The target was a hexapeptide transferase family protein from Flavobacteriaceae, or possibly one domain of it. Its binding site combined a largely hydrophobic helical surface with loops that exposed tyrosine rings and backbone groups.

Target sequence: MVIGVLFQKKVEILTGITLPYSTQIGEGLYIGHHSGIIVNANAVIGSNCNISQGVTIGVSGRGDQRGVPIIGNRVYIGVNAVIAGRITVGDAAVIAANSLVTRNVDSHTTVMGVPAVQVSDNDSRDYI

Starting design, an 81-residue minibinder: DEEAEIDRLLDESLRLIAAILASPEGRRARIPPNPYYDRQGRRISREEFLRLRGARNARINELVLLSRYLNRLYAELRRRR

Modelled complex:
């Protein structure tokens, strides 16, 4: 009962990774480097994703725009990227390092910057 | 140190999971019997998981995975009470 919660907290402190057990995550998640990863419990992450250190997947928005991201399959999320709000990240997208993603991301595209914008049609194939 | 603590927590989580799965309550749980998947989402052995993840990060990836799996087992046991 309480033992599982205390164990998870110890793992979070040791690794610097907050990934609630209730978060819907597909099989094959890869964490390239630990530390500084924070994922909101209500986020959805598809299969075969690759998450780098320093990534935040969190809540943002006001009123009916408040929400957390739904992330598709085979998405690469670069170092220190922030993905927030009621948005969808399409399958095989690439989120470049240090990007602030607050708008929907099309499948099979690369986005970059603060705020993130599409910079190419390169997909995650070489990252996954 | 930190690496020794990681190994201790891995060992403890594996023991706890094995004990739960061997219990009558655990056998009735509707959670997948193993937590290990490859990058294509296929179910694999722990040995294959460790080989595929690379030595440096394999233990951290496994610890996070097992922590989540252990909590899912406890949550399922609470629901069945």
């Amino acid at each position: 009962m309480v033992i599982g919660v205390l164990f998870q907290k110890k793992v979070e402190i040791l690794t610097g990774i907050t990934l609630p057990y209730s978060t819907q995550i597909g099989e094959g998640l890869y964490i390239g480097h630990h530390s500084g990863i924070i994922v909101n419990a209500n986020a959805v992450i598809g299969s075969n994703c690759n998450i780098s250190q320093g990534v935040t997947i969190g809540v943002s928005g006001r009123g009916d725009q408040r929400g957390v991201p739904i992330i598709g399959n085979r998405v690469y999320i670069g170092v220190n990227a922030v993905i927030a709000g009621r948005i969808t990240v399409g399958d095989a997208a690439v989120i470049a390092a240090n990007s602030l993603v607050t708008r929907n991301v099309d499948s099979h595209t690369t986005v970059m910057g603060v705020p993130a914008v599409q910079v190419s049609d390169n997909d995650s194939r070489d990252y996954i | 140190d930190e690496e020794a603590e990681i190994d201790r927590l891995l060992d403890e989580s594996l023991r706890l999971i094995a004990a739960i799965l061997a219990s009558p309550e655990g056998r009735r749980a509707r959670i997948p019997p193993n937590p290990y998947y490859d990058r294509q989402g296929r179910r694999i052995s722990r040995e294959e998981f460790l080989r595929l993840r690379g030595a440096r990060n394999a233990r951290i990836n496994e610890l996070v995975l097992l922590s989540r799996y252990l909590n899912r087992l406890y949550a399922e046991l609470r629901r069945r009470r």

The binder's first helix lay against target Phe7, Lys10 and Leu14. Its fourth helix ran across the site and hydrogen bonded to the target's backbone, while a loop and the third helix met target Tyr30. Each variant was compared with its parent, the best design up to that point. All structures and binding effects here were computed, not measured, and may be mistaken.

## Variant 1

N61H/R72M/Y74W was predicted to destabilize the complex. In the parent, binder Asn61 hydrogen bonded to the backbone of target Ile31, while Arg72 and Tyr74 rested against target Tyr21 and Gly4, respectively. Histidine may have fitted that backbone poorly, but the variant could not be placed reliably, and no single swap could be blamed.

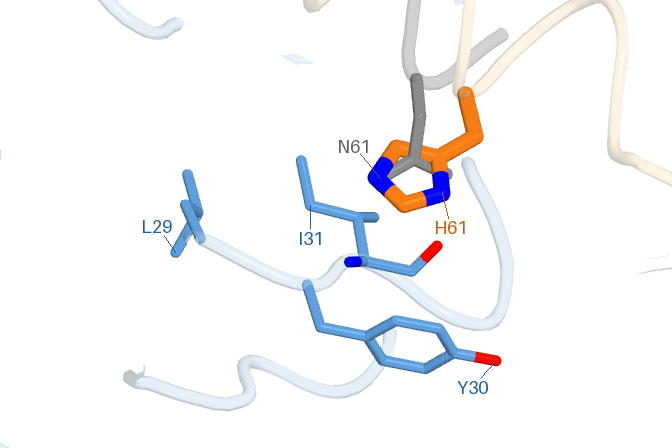
N61H beside target Leu29, Tyr30 and Ile31, with the old side chain gray, the new one orange and target residues blue. Throughout, dashed lines are the polar contacts of just the one model drawn; the text follows the consensus of the predictions, so the two can differ.

## Variant 2

With E5L/R78Y, the design was predicted to bind more weakly. Binder Glu5 had touched target Leu14, and binder Arg78 target Met1. Greasier side chains would seem to suit both partners, and without a dependable model of the new complex the loss went unexplained.

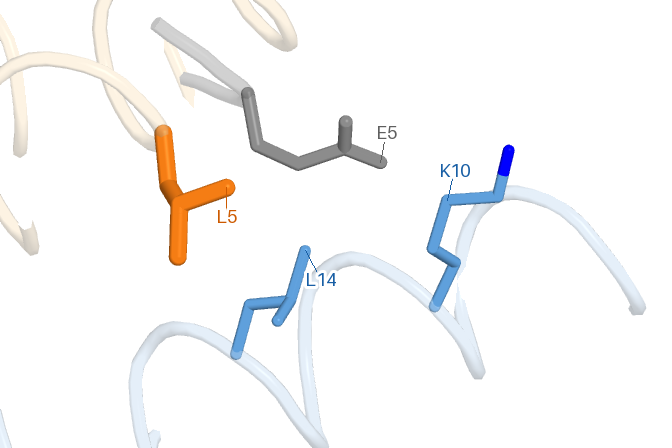
E5L near target Lys10 and Leu14.

## Variant 3

R53F/N71M was predicted to stabilize the complex and became the parent. Binder Phe53 kept arginine's contact with target Tyr30, now pairing two aromatic rings. Binder Met71 gave up asparagine's hydrogen bonds to target Gln8 and the Gly4 and Val5 backbone, instead nestling among those residues, Met1 and Tyr21. Binder Asn57 also gained a hydrogen bond to target Tyr30. Either swap, or both, could have helped.

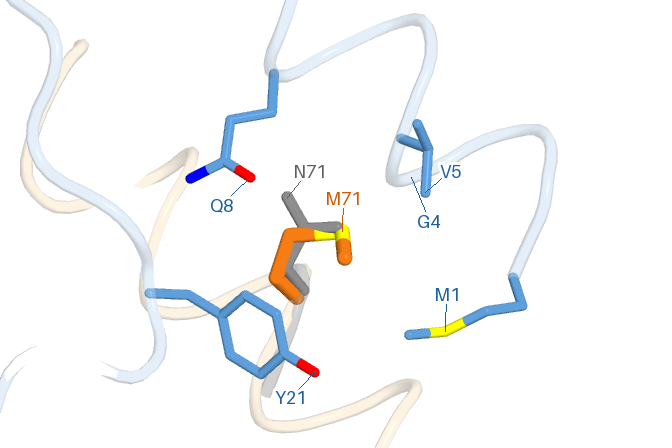
N71M among target Met1, Gly4, Val5, Gln8 and Tyr21.

## Variant 4

The R39D/M71N variant was predicted to bind far more weakly. Binder Arg39 had hydrogen bonded to the backbone of target Gly28, Asn48 and Cys49, which a short, negative aspartate side chain could hardly do in the same way. That explanation remained an inference, since Met71 was also removed and no trustworthy bound structure emerged.

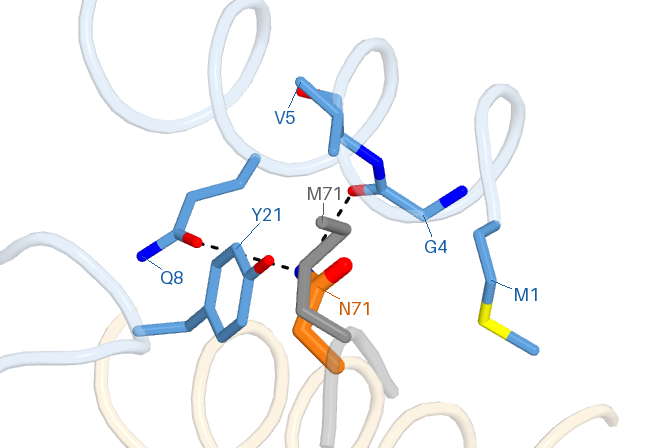
M71N with target Met1, Gly4, Val5, Gln8 and Tyr21.

## Variant 5

The single swap L16A was predicted to destabilize the complex. Neither side chain touched the target consistently here, yet binder Leu9 lost target Val11 and binder Val64 lost target Ile31. The leucine's bulk may have helped hold the binder's helices in position.

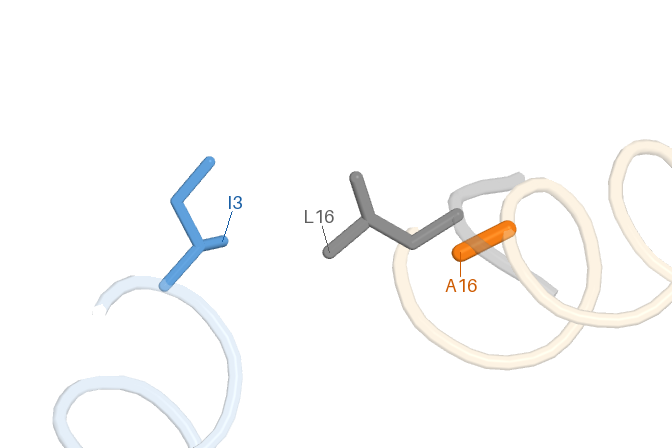
L16A near target Ile3.

## Variant 6

S13A/S67A was predicted to bind more tightly, and both swaps were kept. Binder Ala13 stayed against target Phe7, while Ala67 retained target Phe7 and Val11 and added Gln8. Neighboring contacts shifted, with both gains and losses. Burying a hydroxyl without a partner is costly, so removing two from this hydrophobic patch plausibly helped.

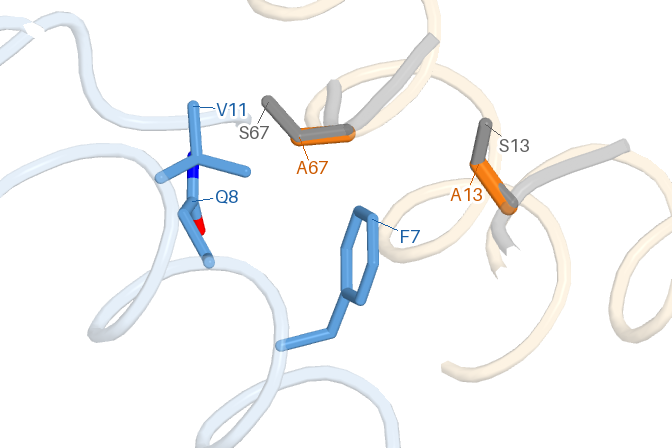
S13A and S67A against target Phe7, Gln8 and Val11.

## Variant 7

Together, E2K/F53I/L63A were predicted to destabilize the complex. Binder position 2 only grazed the target before and after. Ile53 still met target Tyr30, though without a ring, and Ala63 kept target Val11 but no longer reached Phe7. Reduced hydrophobic coverage was a likely cause, although the swaps were not separated.

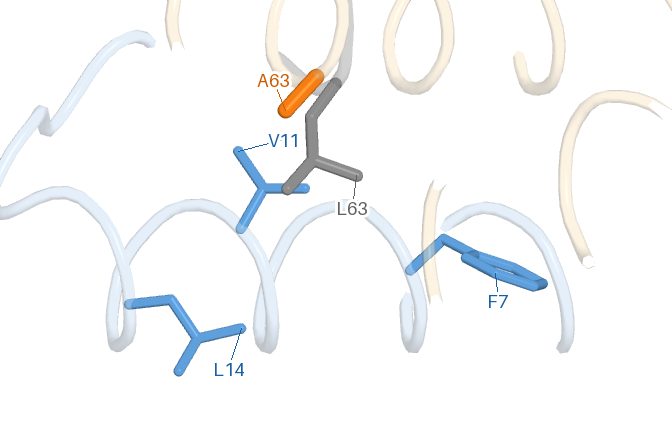
L63A facing target Phe7, Val11 and Leu14.

## Variant 8

The design carrying L77I was predicted to bind more tightly and took over as parent. Neither residue at this spot near the end of the fourth helix made lasting contact with the target, so the interface offered no explanation.

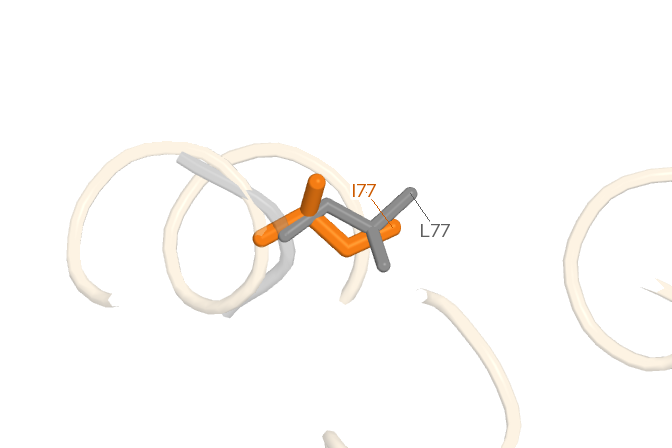
L77I, with no target residue close enough to draw.

## Variant 9

A67S/M71N, which restored two starting residues, was predicted to destabilize the complex. Binder Ser67 still met target Phe7 and Val11. Asn71 regained hydrogen bonds to the backbone of target Gly4 and Val5 but lacked methionine's contacts with Met1 and Gln8. Those bonds apparently did not repay making both positions polar.

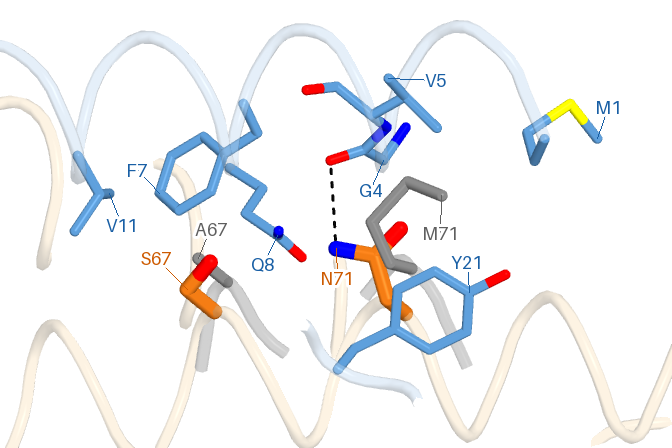
A67S and M71N with target Gly4, Val5, Phe7, Val11 and Tyr21.

## Variant 10

L14R/P32Q/R78E was predicted to stabilize the complex, and all three swaps were carried forward. Binder positions 14, in the first helix, and 32, in a loop, had no persistent target contact, and position 78 only brushed target Met1 either way. The contacts did not account for the gain, which might have come through the binder's own fold.

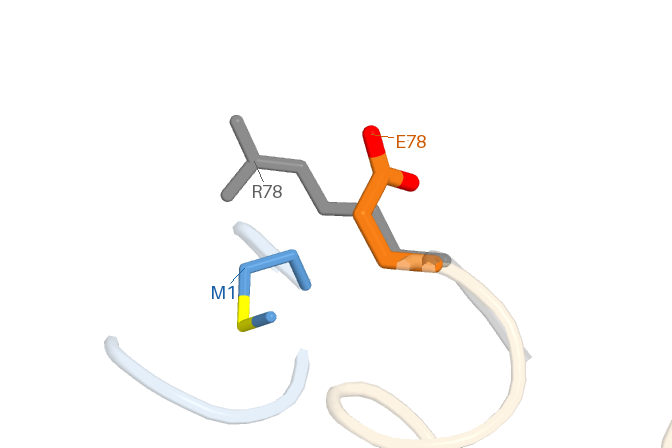
R78E near target Met1.

## Variant 11

A67S alone left predicted binding essentially unchanged, and the parent stayed. Like alanine, the binder's serine sat against target Phe7 and Val11. One small polar residue therefore seemed tolerable here with Ala13 and Met71 in place on the binder.

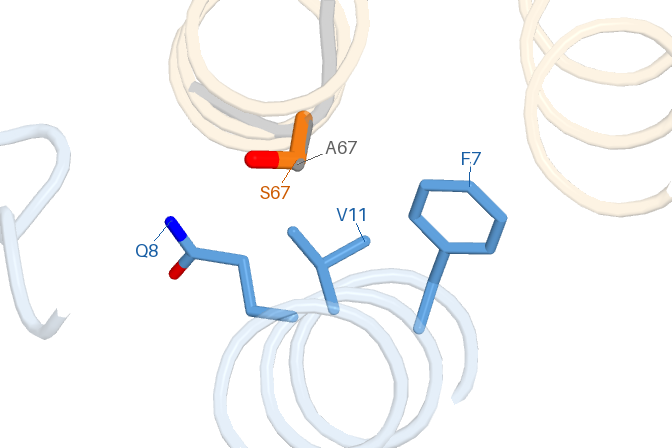
A67S beside target Phe7, Gln8 and Val11.

## Variant 12

A55G/R56K was predicted to bind about as tightly as the parent and was not adopted. Binder position 55 had no regular target partner. Lys56 lost arginine's hydrogen bond to target His34 and merely skimmed it, suggesting that the bond contributed little.

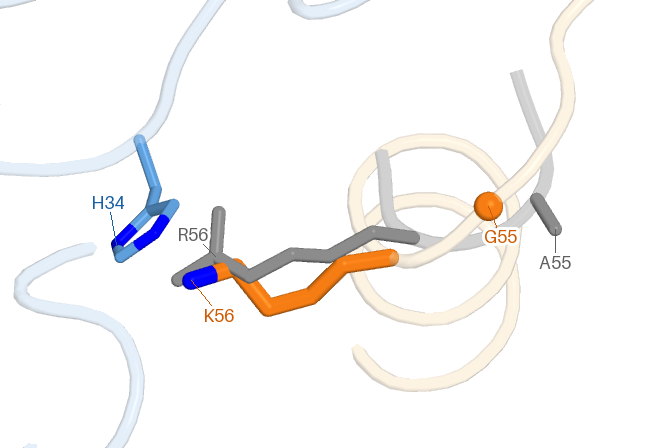
A55G and R56K near target His34.

## Variant 13

R72P/Y74R was predicted to destabilize the complex severely. Binder Tyr74 had covered target Met1, Ile3 and Gly4, whereas arginine scarcely reached Met1. Binder Pro72 still touched target Tyr21, but proline lacks the backbone NH that a helix relies on. Lost packing and a distorted fourth helix could each have contributed.

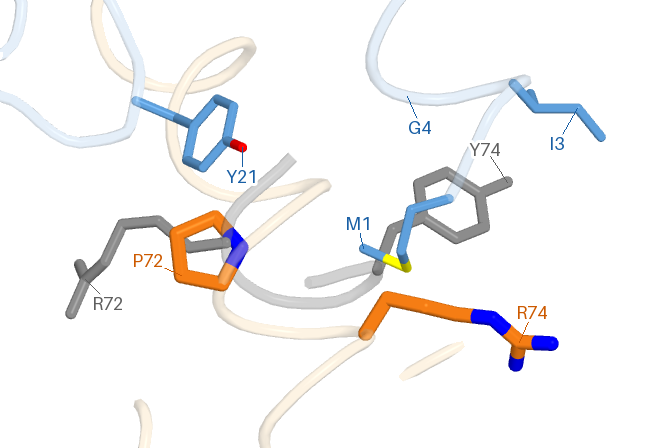
R72P and Y74R with target Met1, Ile3, Gly4 and Tyr21.

## Variant 14

After I6L/A67M, the design was predicted to bind more weakly. Both residues gained contact: binder Leu6 settled onto target Leu14, and Met67 added target Gln8. However, binder Leu63, Val64 and Met71 lost target Phe7, Leu19 and Met1, respectively. A long side chain at 67 may have wedged its neighbors away.

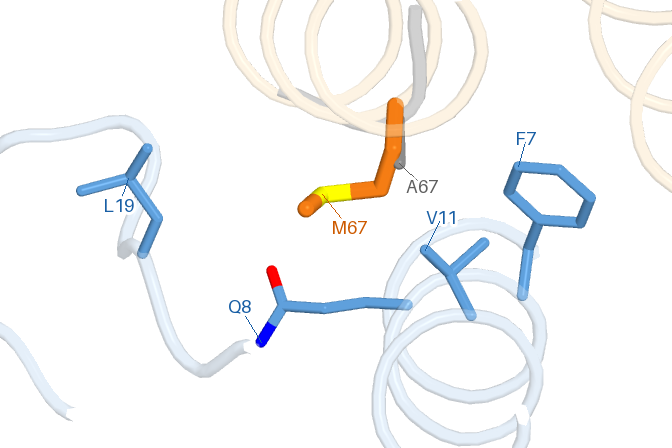
A67M among target Phe7, Gln8, Val11 and Leu19.

## Variant 15

A13K/N57S was predicted to bind much more weakly. Binder Asn57 had hydrogen bonded to target Tyr30 and the backbone of Ile31 and Gly32, and the shorter serine kept only the Gly32 bond. Binder Lys13 meanwhile put a long, charged side chain against target Phe7. Either change could have been costly.

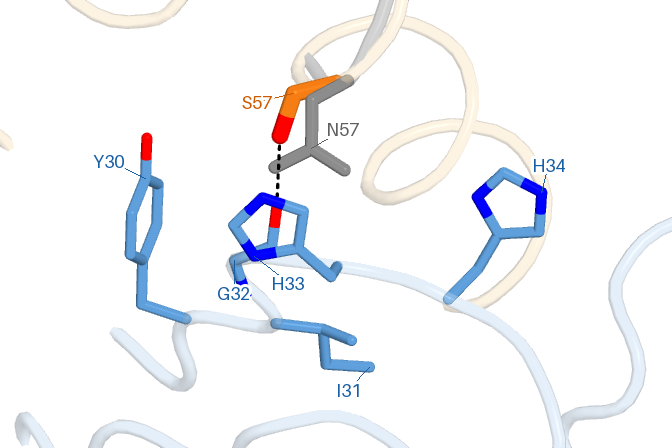
N57S beside target Tyr30, Ile31, Gly32, His33 and His34.

## Variant 16

On its own, M71N was predicted to leave the complex about as stable, so methionine stayed. The binder's asparagine traded some packing for hydrogen bonds to target Gln8 and the Gly4 backbone. This hinted that R53F had driven the gain in variant 3. It also suggested that A67S and M71N were tolerated singly but not together, although those comparisons involved different parents.

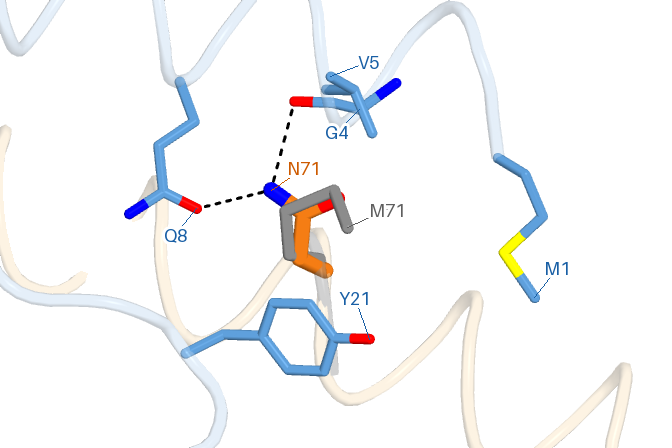
M71N surrounded by target Met1, Gly4, Val5, Gln8 and Tyr21.

## Variant 17

R56Q made no appreciable difference to predicted binding and was not kept. Like lysine earlier, the binder's glutamine gave up the hydrogen bond to target His34, reinforcing the inference that it was dispensable.

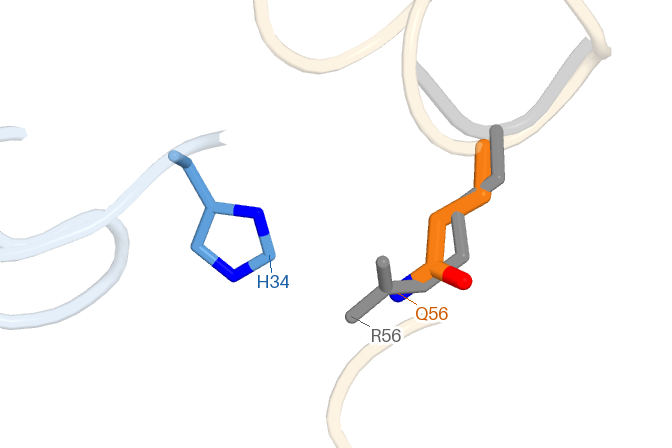
R56Q next to target His34.

## The final design

The best design was variant 10, which carried S13A/L14R/P32Q/R53F/S67A/N71M/L77I/R78E. It was predicted to bind far more tightly than the start, with a confidently modelled interface.

Final sequence: DEEAEIDRLLDEARRLIAAILASPEGRRARIQPNPYYDRQGRRISREEFLRLFGARNARINELVLLARYLMRLYAEIERRR

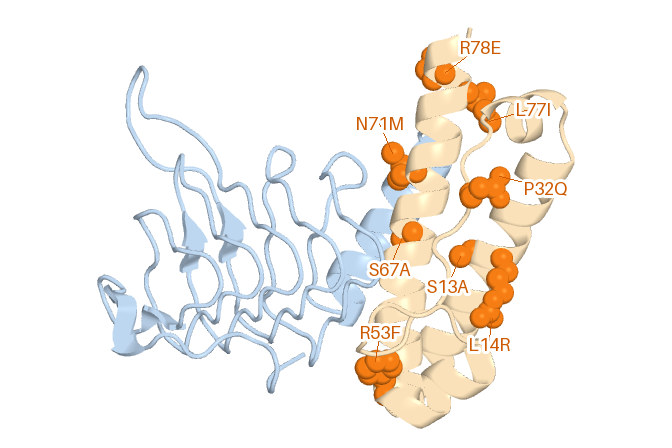
The final complex, with the target pale blue, the binder pale orange and side chains that differ from the start as orange spheres.

## What the predictions favored

Against target Phe7 and Val11, the predictions favored a close-fitting nonpolar surface on the binder: alanine at 13, leucine at 63 and a small residue at 67. They also favored aromatic cover, with binder Phe53 on target Tyr30 and binder Tyr74 over target Met1, Ile3 and Gly4. Binder position 71 accepted methionine or asparagine when 67 was alanine, and leucine was preferred to alanine at 16.

Along the target's loops, the best design retained polar side chains able to hydrogen bond to exposed backbone, namely binder Asn57, Asn61 and Arg68, though the last was never varied. It also kept Arg39, whereas position 56 was permissive.

Changes to avoid in the binder, judging by predicted binding, included bulk at 67, lysine at 13, aspartate at 39, a shorter side chain at 57 or 63, arginine at 74 and proline within the fourth helix. These swaps all came in combinations, so their individual costs remained inferences.